Substitutions in a minibinder against a bacterial DUF4258 domain-containing protein

Target sequence: MALVFSGHALKRMIIRNIDPQTVASIIAAGTCIAEYRDDKPFPSRLLSGWDGNRPIHVVAATDIENDLEYIITVYEPETGKWDESFTKRRTL

Starting minibinder, 93 residues: MSEEEMKKFLEDLFEALKENGINLPEEVLDDFLEELKEAQAKGTLKEAMADVFEALKDFLSSNGPFSVSKEMYKKITGELEKILKEYQKKYVQ

Predicted starting complex, target first:
């Protein structure tokens, strides 16, 4: 599976000091916490993982035919919006 | 520009995409919103709004994760640009 980083994702990764290796690790072994199977032309998903003690979420679209993952954006989830595992939204 | 107005700008862009069959995850909208809030604090909001528009165009391009036909690309990007210019004129100089 090859990764294709959007220009937007790369810019946000620089600002947030997130390495491409961290994103690759999350794509390979992260927790899928949301799946948008009806997104077109490619299904997309939200993956959760960690850069050390720092939680990281990755939004990716999967092109199964070409064996590609498009990295749409990468961010550090807010502690106020997510549970301690950063896999479930807090209810307010 | 208030956070509510920034969110409405993004929602209008995403709705235009949705009306044309393009559904982006809500988390992408949230990420764009944080980018706009950061930019406003730095005095670069106008540039960040344009950057959001450019990111959406790249997503729709032939090499992007949400690629469409050339005809649809022109239609959709025209609609997005109209929304961008309307908000910039009303809220940003």
């Amino acid at each position: 599976m090859a990764l294709v980083f959007s220009g937007h994702a790369l810019k946000r990764m620089i600002i947030r000091n997130i390495d491409p290796q961290t994103v690759a690790s999350i794509i390979a072994a992260g927790t899928c916490i949301a799946e948008y199977r009806d997104d077109k032309p490619f299904p997309s998903r939200l993956l959760s993982g960690w850069d050390g003690n720092r939680p990281i979420h990755v939004v990716a679209a999967t092109d199964i035919e070409n064996d590609l993952e498009y990295i749409i954006t990468v961010y550090e989830p807010e502690t106020g919006k997510w549970d301690e595992s950063f896999t479930k939204r807090r209810t307010l | 520009m208030s956070e509510e107005e920034m969110k409405k700008f993004l929602e209008d862009l995403f709705e235009a995409l949705k009306e044309n069959g393009i559904n982006l995850p809500e988390e992408v909208l949230d990420d764009f919103l944080e980018e706009l809030k950061e930019a406003q604090a730095k005095g670069t909001l106008k540039e960040a709004m344009a950057d959001v528009f450019e990111a959406l165009k790249d997503f729709l391009s032939s090499n992007g994760p949400f690629s469409v036909s050339k005809e649809m690309y022109k239609k959709i990007t025209g609609e997005l640009e109209k929304i961008l210019k309307e908000y910039q004129k009303k809220y940003v100089q």

The target site combined a strand surface (Tyr36, Leu46, Val59, Tyr70, Ile72, Thr73, Tyr75), a helical patch (His8, Arg12, Arg16) and a loop from Asp38 to Phe42. The binder faced it with helices 2 and 3 and adjoining loops. All structures and binding outcomes here were predicted computationally, not measured. Substitutions always refer to the binder, and each trial was compared with the baseline, the best design up to then.

In trial 1, Asp31Tyr in helix 2 weakened the modelled interaction. The aspartate had formed salt bridges with target Arg12 and Arg16 and hydrogen bonds with His8 and Thr73. Tyrosine packed there and hydrogen bonded to His8 and Arg12, but this basic patch apparently preferred a negative charge.

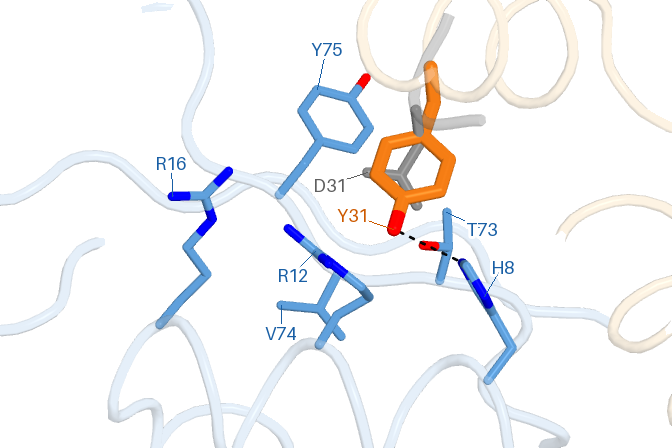
Asp31Tyr near target His8, Arg12, Arg16 and Thr73, with the old side chain gray, the new one orange and target residues blue. The close-ups each come from a single predicted structure, whose polar contacts are dashed; the text goes by what most predictions agree on, which may be fewer bonds.

Trial 2 paired Asn23Thr, in the loop before helix 2, with Glu27Pro in that helix, and the modelled interaction got stronger. Asn23 had only grazed target Asp39, whereas threonine hydrogen bonded to Asp39 and the Lys40 backbone. Proline gave up the glutamate's bonds to target Tyr36 and Arg89 but packed against Tyr36 and Leu46, while binder Asp30 took over the Arg89 salt bridge. Either substitution could have helped, and both entered the baseline.

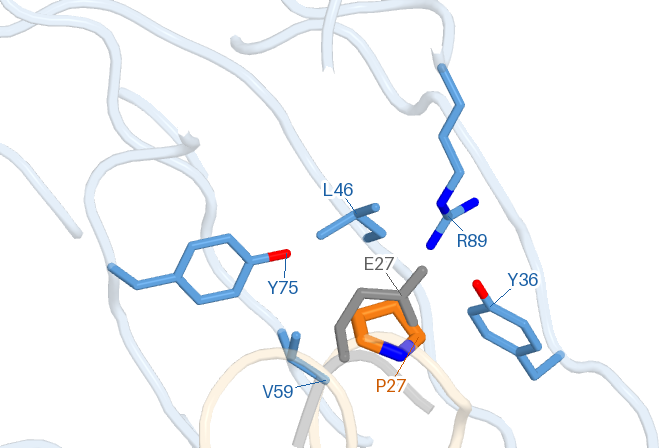
Glu27Pro beside target Tyr36, Leu46 and Arg89.

Leu24Val and Pro25Gly, in the same loop, gave a weaker predicted binder in trial 3. Valine, like leucine, hardly reached target Asp39. Glycine traded proline's packing on target Tyr36 for a backbone hydrogen bond to Asp39, and binder Thr23 lost its own bond to that residue. Added loop flexibility may have contributed.

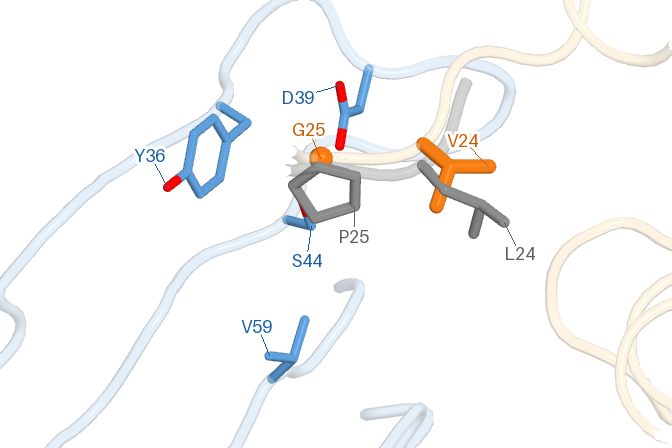
Pro25Gly and Leu24Val near target Tyr36 and Asp39.

Trial 4, Glu35Val in helix 2, left the modelled interaction about the same and was not kept. Valine preserved the packing against target Arg12 but could not keep the glutamate's salt bridge to it.

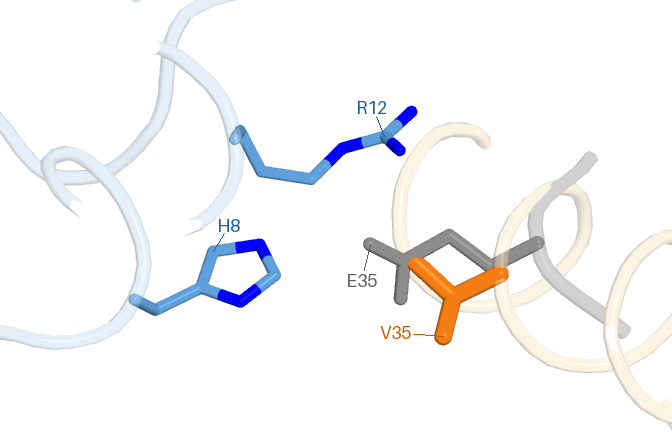
Glu35Val beside target His8 and Arg12.

With the loop substitutions Ile22Asn, Asn63Gly and Pro65Leu, trial 5 was expected to be a stronger binder and became the baseline. Asn22 and Gly63 made only glancing contact. Leu65 covered target Tyr70 and Ile72 as proline had, and binder Leu24 now packed on Ile72 while Phe66 left it. Leucine may have fitted this hydrophobic surface better, but its effect was not isolated.

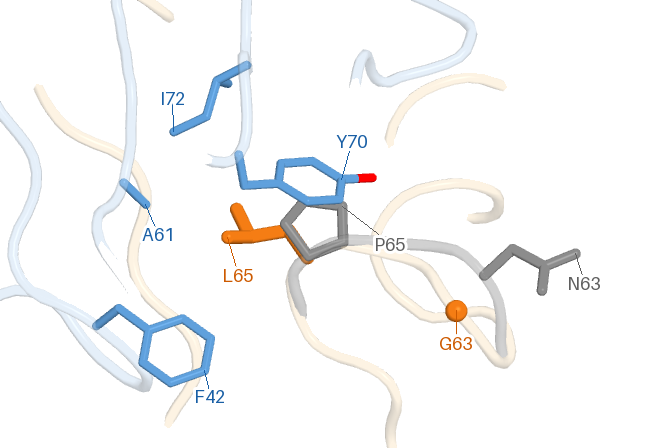
Pro65Leu and Asn63Gly near target Tyr70 and Ile72.

Trial 6 combined Thr23Ser, Pro27Phe and Phe59Ser, and the modelled interaction became much weaker. Serine at 23 kept the hydrogen bonds but not the packing on target Asp39, and Phe27 added contact with target Trp82. In helix 3, Phe59 had rested on target Ser6 and Ile72, while Ser59 made no lasting contact. Losing that ring was a plausible cause, though not a proven one.

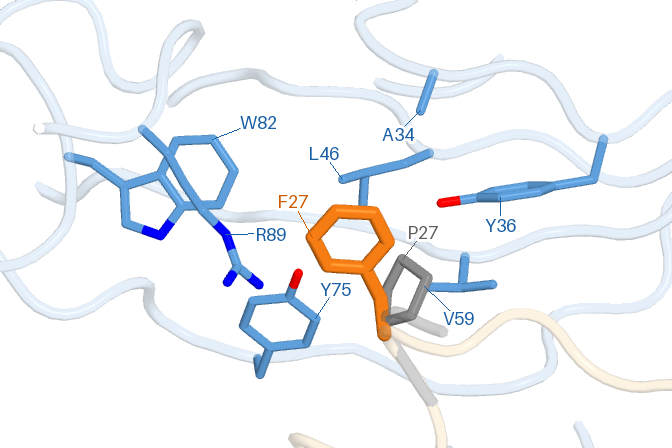
Pro27Phe among target Tyr36, Leu46 and Trp82.

Leu24Tyr alone made trial 7 a much weaker predicted binder. Leucine had packed on target Ile72, but tyrosine lost that contact and merely brushed Asp39. The larger, more polar ring probably did not fit, and extra packing by binder Leu65 did not compensate.

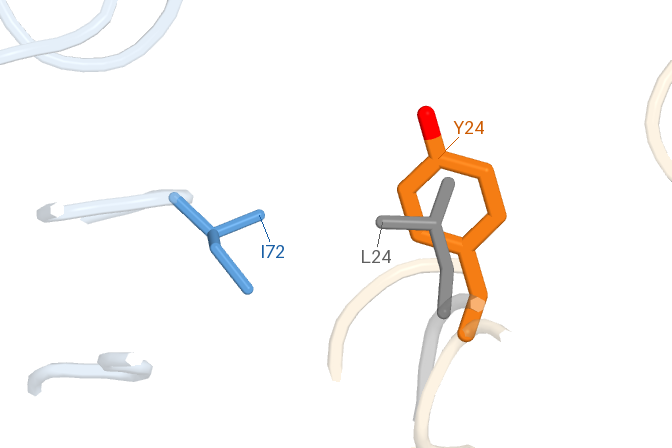
Leu24Tyr next to target Ile72.

In trial 8, Pro25Lys, Asp58Tyr and Leu65Trp greatly weakened the modelled interaction. The original residues had, respectively, packed on target Tyr36 and Asp39, hydrogen bonded to the Gly7 backbone, and covered Tyr70 and Ile72. No reliable binding arrangement emerged, so there were no new contacts to explain the loss.

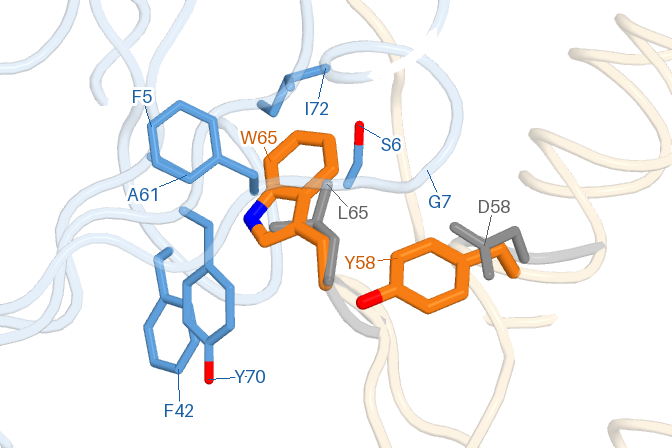
Leu65Trp and Asp58Tyr near target Gly7, Tyr70 and Ile72.

The modelled interaction also got much weaker with Leu65Asp in trial 9. Aspartate still touched target Tyr70 but lost Ile72. A short, charged side chain likely made a poor cover for these hydrophobic residues.

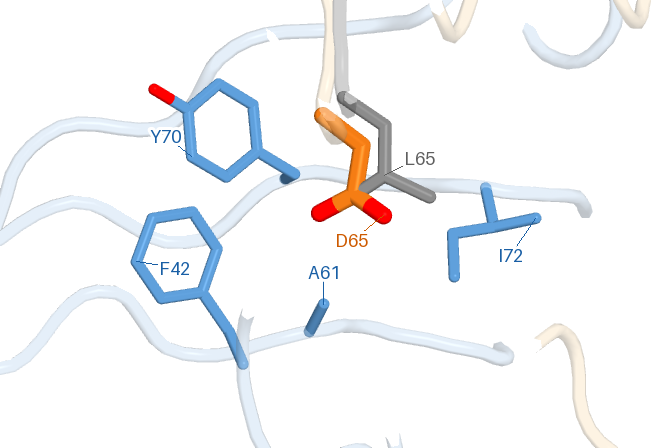
Leu65Asp facing target Tyr70 and Ile72.

Trial 10, Glu34Ala in helix 2, made little difference to predicted binding and was not adopted. The glutamate had formed a salt bridge with target Lys81 while sitting near the like-charged Glu78. Alanine removed both attraction and repulsion, which may have roughly cancelled.

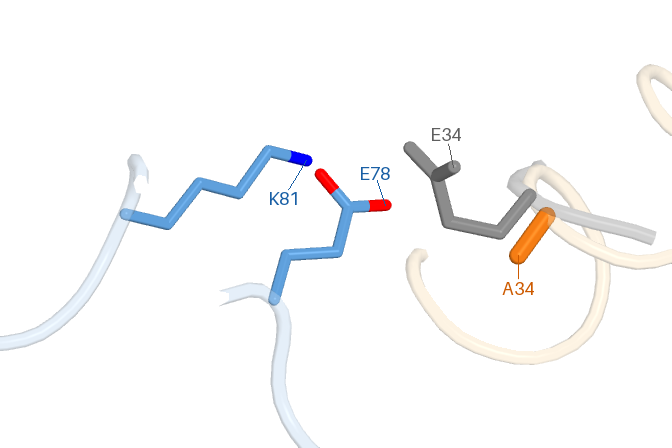
Glu34Ala near target Glu78 and Lys81.

Trial 11 repeated Glu35Val on the current baseline, and the modelled interaction got stronger, so valine was carried forward. Both residues packed on target Arg12. Unlike in trial 4, the glutamate had no salt bridge to lose, which might account for the difference, although the contacts did not explain the gain itself.

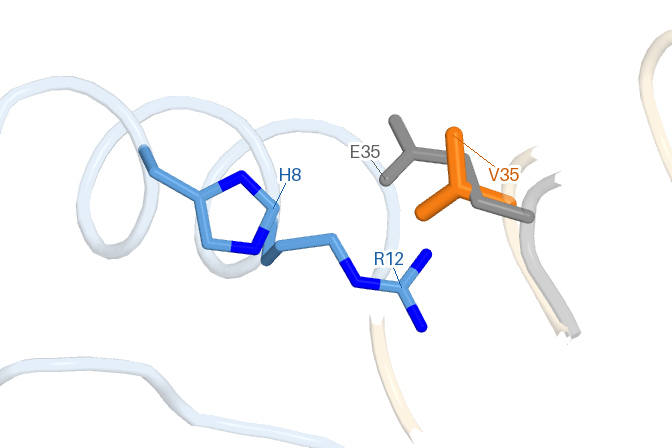
Glu35Val with target His8 and Arg12.

Asp30Ala in helix 2 and Gly64Ile in the loop after helix 3 were expected to make a weaker binder in trial 12. Alanine dropped the salt bridge to target Arg89. Isoleucine packed on target Ser6, Tyr70 and Ile72, which glycine had scarcely approached, but binder Leu65 lost Tyr70 and Ile72. The new packing thus seemed largely to displace the old.

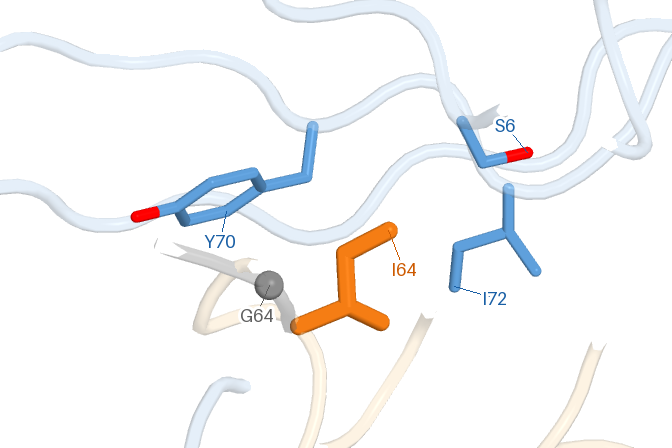
Gly64Ile near target Ser6, Tyr70 and Ile72, with the old binder laid onto the new pose.

Trial 13 introduced Pro27Met and Asp31Ile, giving a far weaker modelled interaction. Proline had packed on target Tyr36 and Leu46, and aspartate had bonded to His8, Thr73 and Arg12. The variant could not be placed with confidence. Losing the charge at 31 was a possible cause, consistent with trial 1.

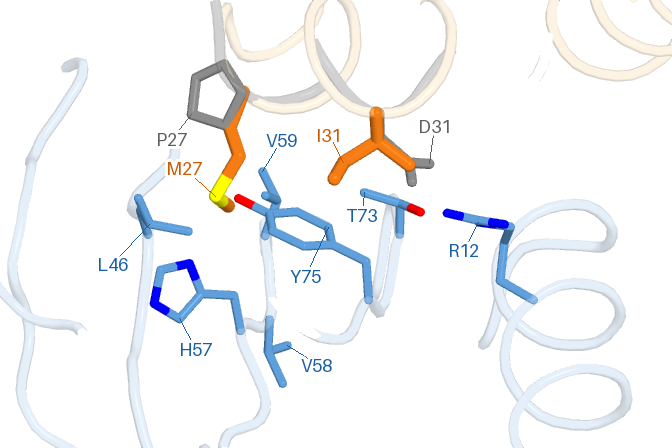
Pro27Met and Asp31Ile near target Arg12, Leu46 and Thr73, with the variant laid onto the earlier design's pose.

For Gly21Asn, Thr23Asp and Pro25Met in trial 14, predicted binding was much weaker. Gly21 had only skimmed target Lys40, but Thr23 had held Asp39 and Lys40, and Pro25 had packed on Tyr36 and Asp39. Asp23 might have repelled target Asp39, though the pose was too uncertain to tell.

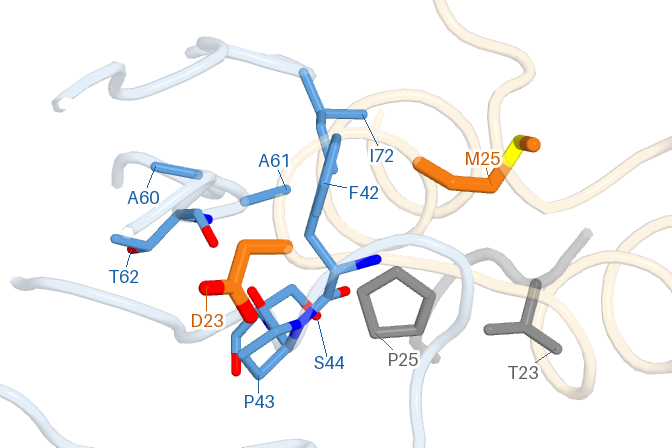
Thr23Asp and Pro25Met near target Phe42, Ser44 and Ile72, with the variant laid onto the earlier design's pose.

Gly21Gln, Val28Tyr and Phe59Tyr weakened the modelled interaction sharply in trial 15. Val28, in helix 2, had sat against target Val59 and Ile72, and Phe59 against Ser6, Tyr70 and Ile72. Tyrosines could have crowded this surface or buried unpaired hydroxyls, but no dependable pose was available to show it.

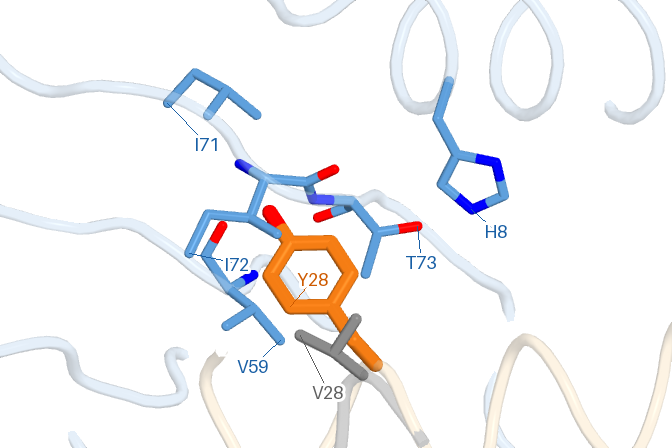
Val28Tyr near target Val59 and Ile72, with the variant laid onto the earlier design's pose.

Trial 16, with Phe14Leu, Leu29Ala and Glu34Tyr, was expected to be a weaker binder. Tyr34 exchanged the salt bridge to target Lys81 for a hydrogen bond to Arg16 and packing on Glu78. Positions 14 and 29, in helices 1 and 2, had no sustained target contact before or after, so shrinking them may have loosened the binder's own fold.

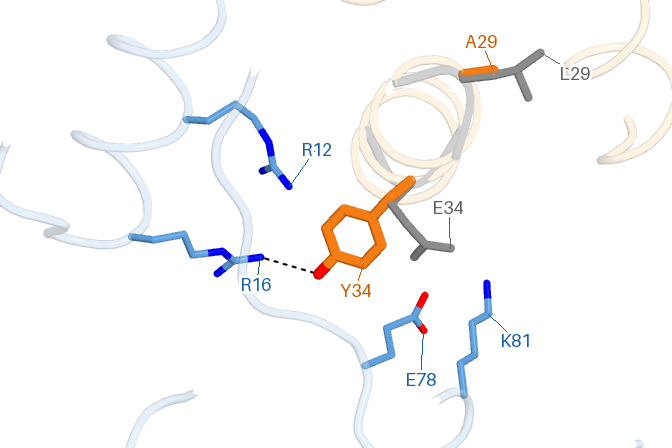
Glu34Tyr and Leu29Ala, with target Arg12, Arg16, Glu78 and Lys81.

The best design came from trial 11 and carried Ile22Asn, Asn23Thr, Glu27Pro, Glu35Val, Asn63Gly and Pro65Leu. Its interface was confidently modelled, and it was expected to be a much stronger binder than the starting design.

Final sequence: MSEEEMKKFLEDLFEALKENGNTLPEPVLDDFLEVLKEAQAKGTLKEAMADVFEALKDFLSSGGLFSVSKEMYKKITGELEKILKEYQKKYVQ

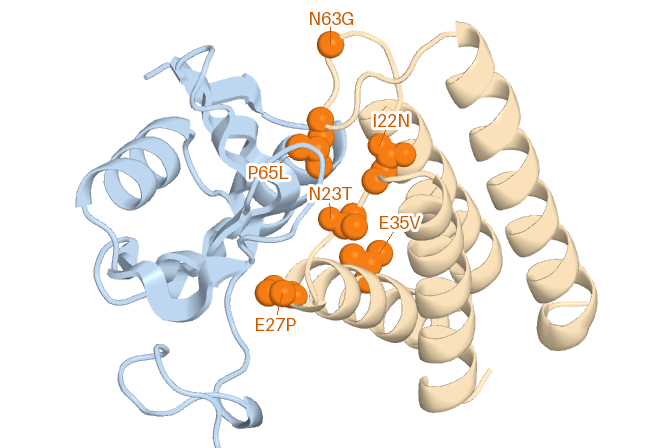
The final complex, with the target pale blue, the binder pale orange and side chains that differ from the start as orange spheres.

The predictions favored hydrophobic cover around target Ile72 and Tyr70, supplied by binder Leu24, Val28, Phe59 and Leu65, with Pro25 and Pro27 against target Tyr36. They favored an acid at binder position 31 for target His8, Arg12 and Thr73. The best design also used Thr23 to hydrogen bond with the target's Asp39 and Lys40, Asp30 to pair with its Arg89, and Val35 to pack on its Arg12, while position 34 tolerated alanine. The clearest things to avoid were tyrosine at 24 or 31 and aspartate at 65. Adding bulk at 25, 27, 28 or 64, or replacing Phe59, also looked unfavorable, but those changes were only tested alongside others.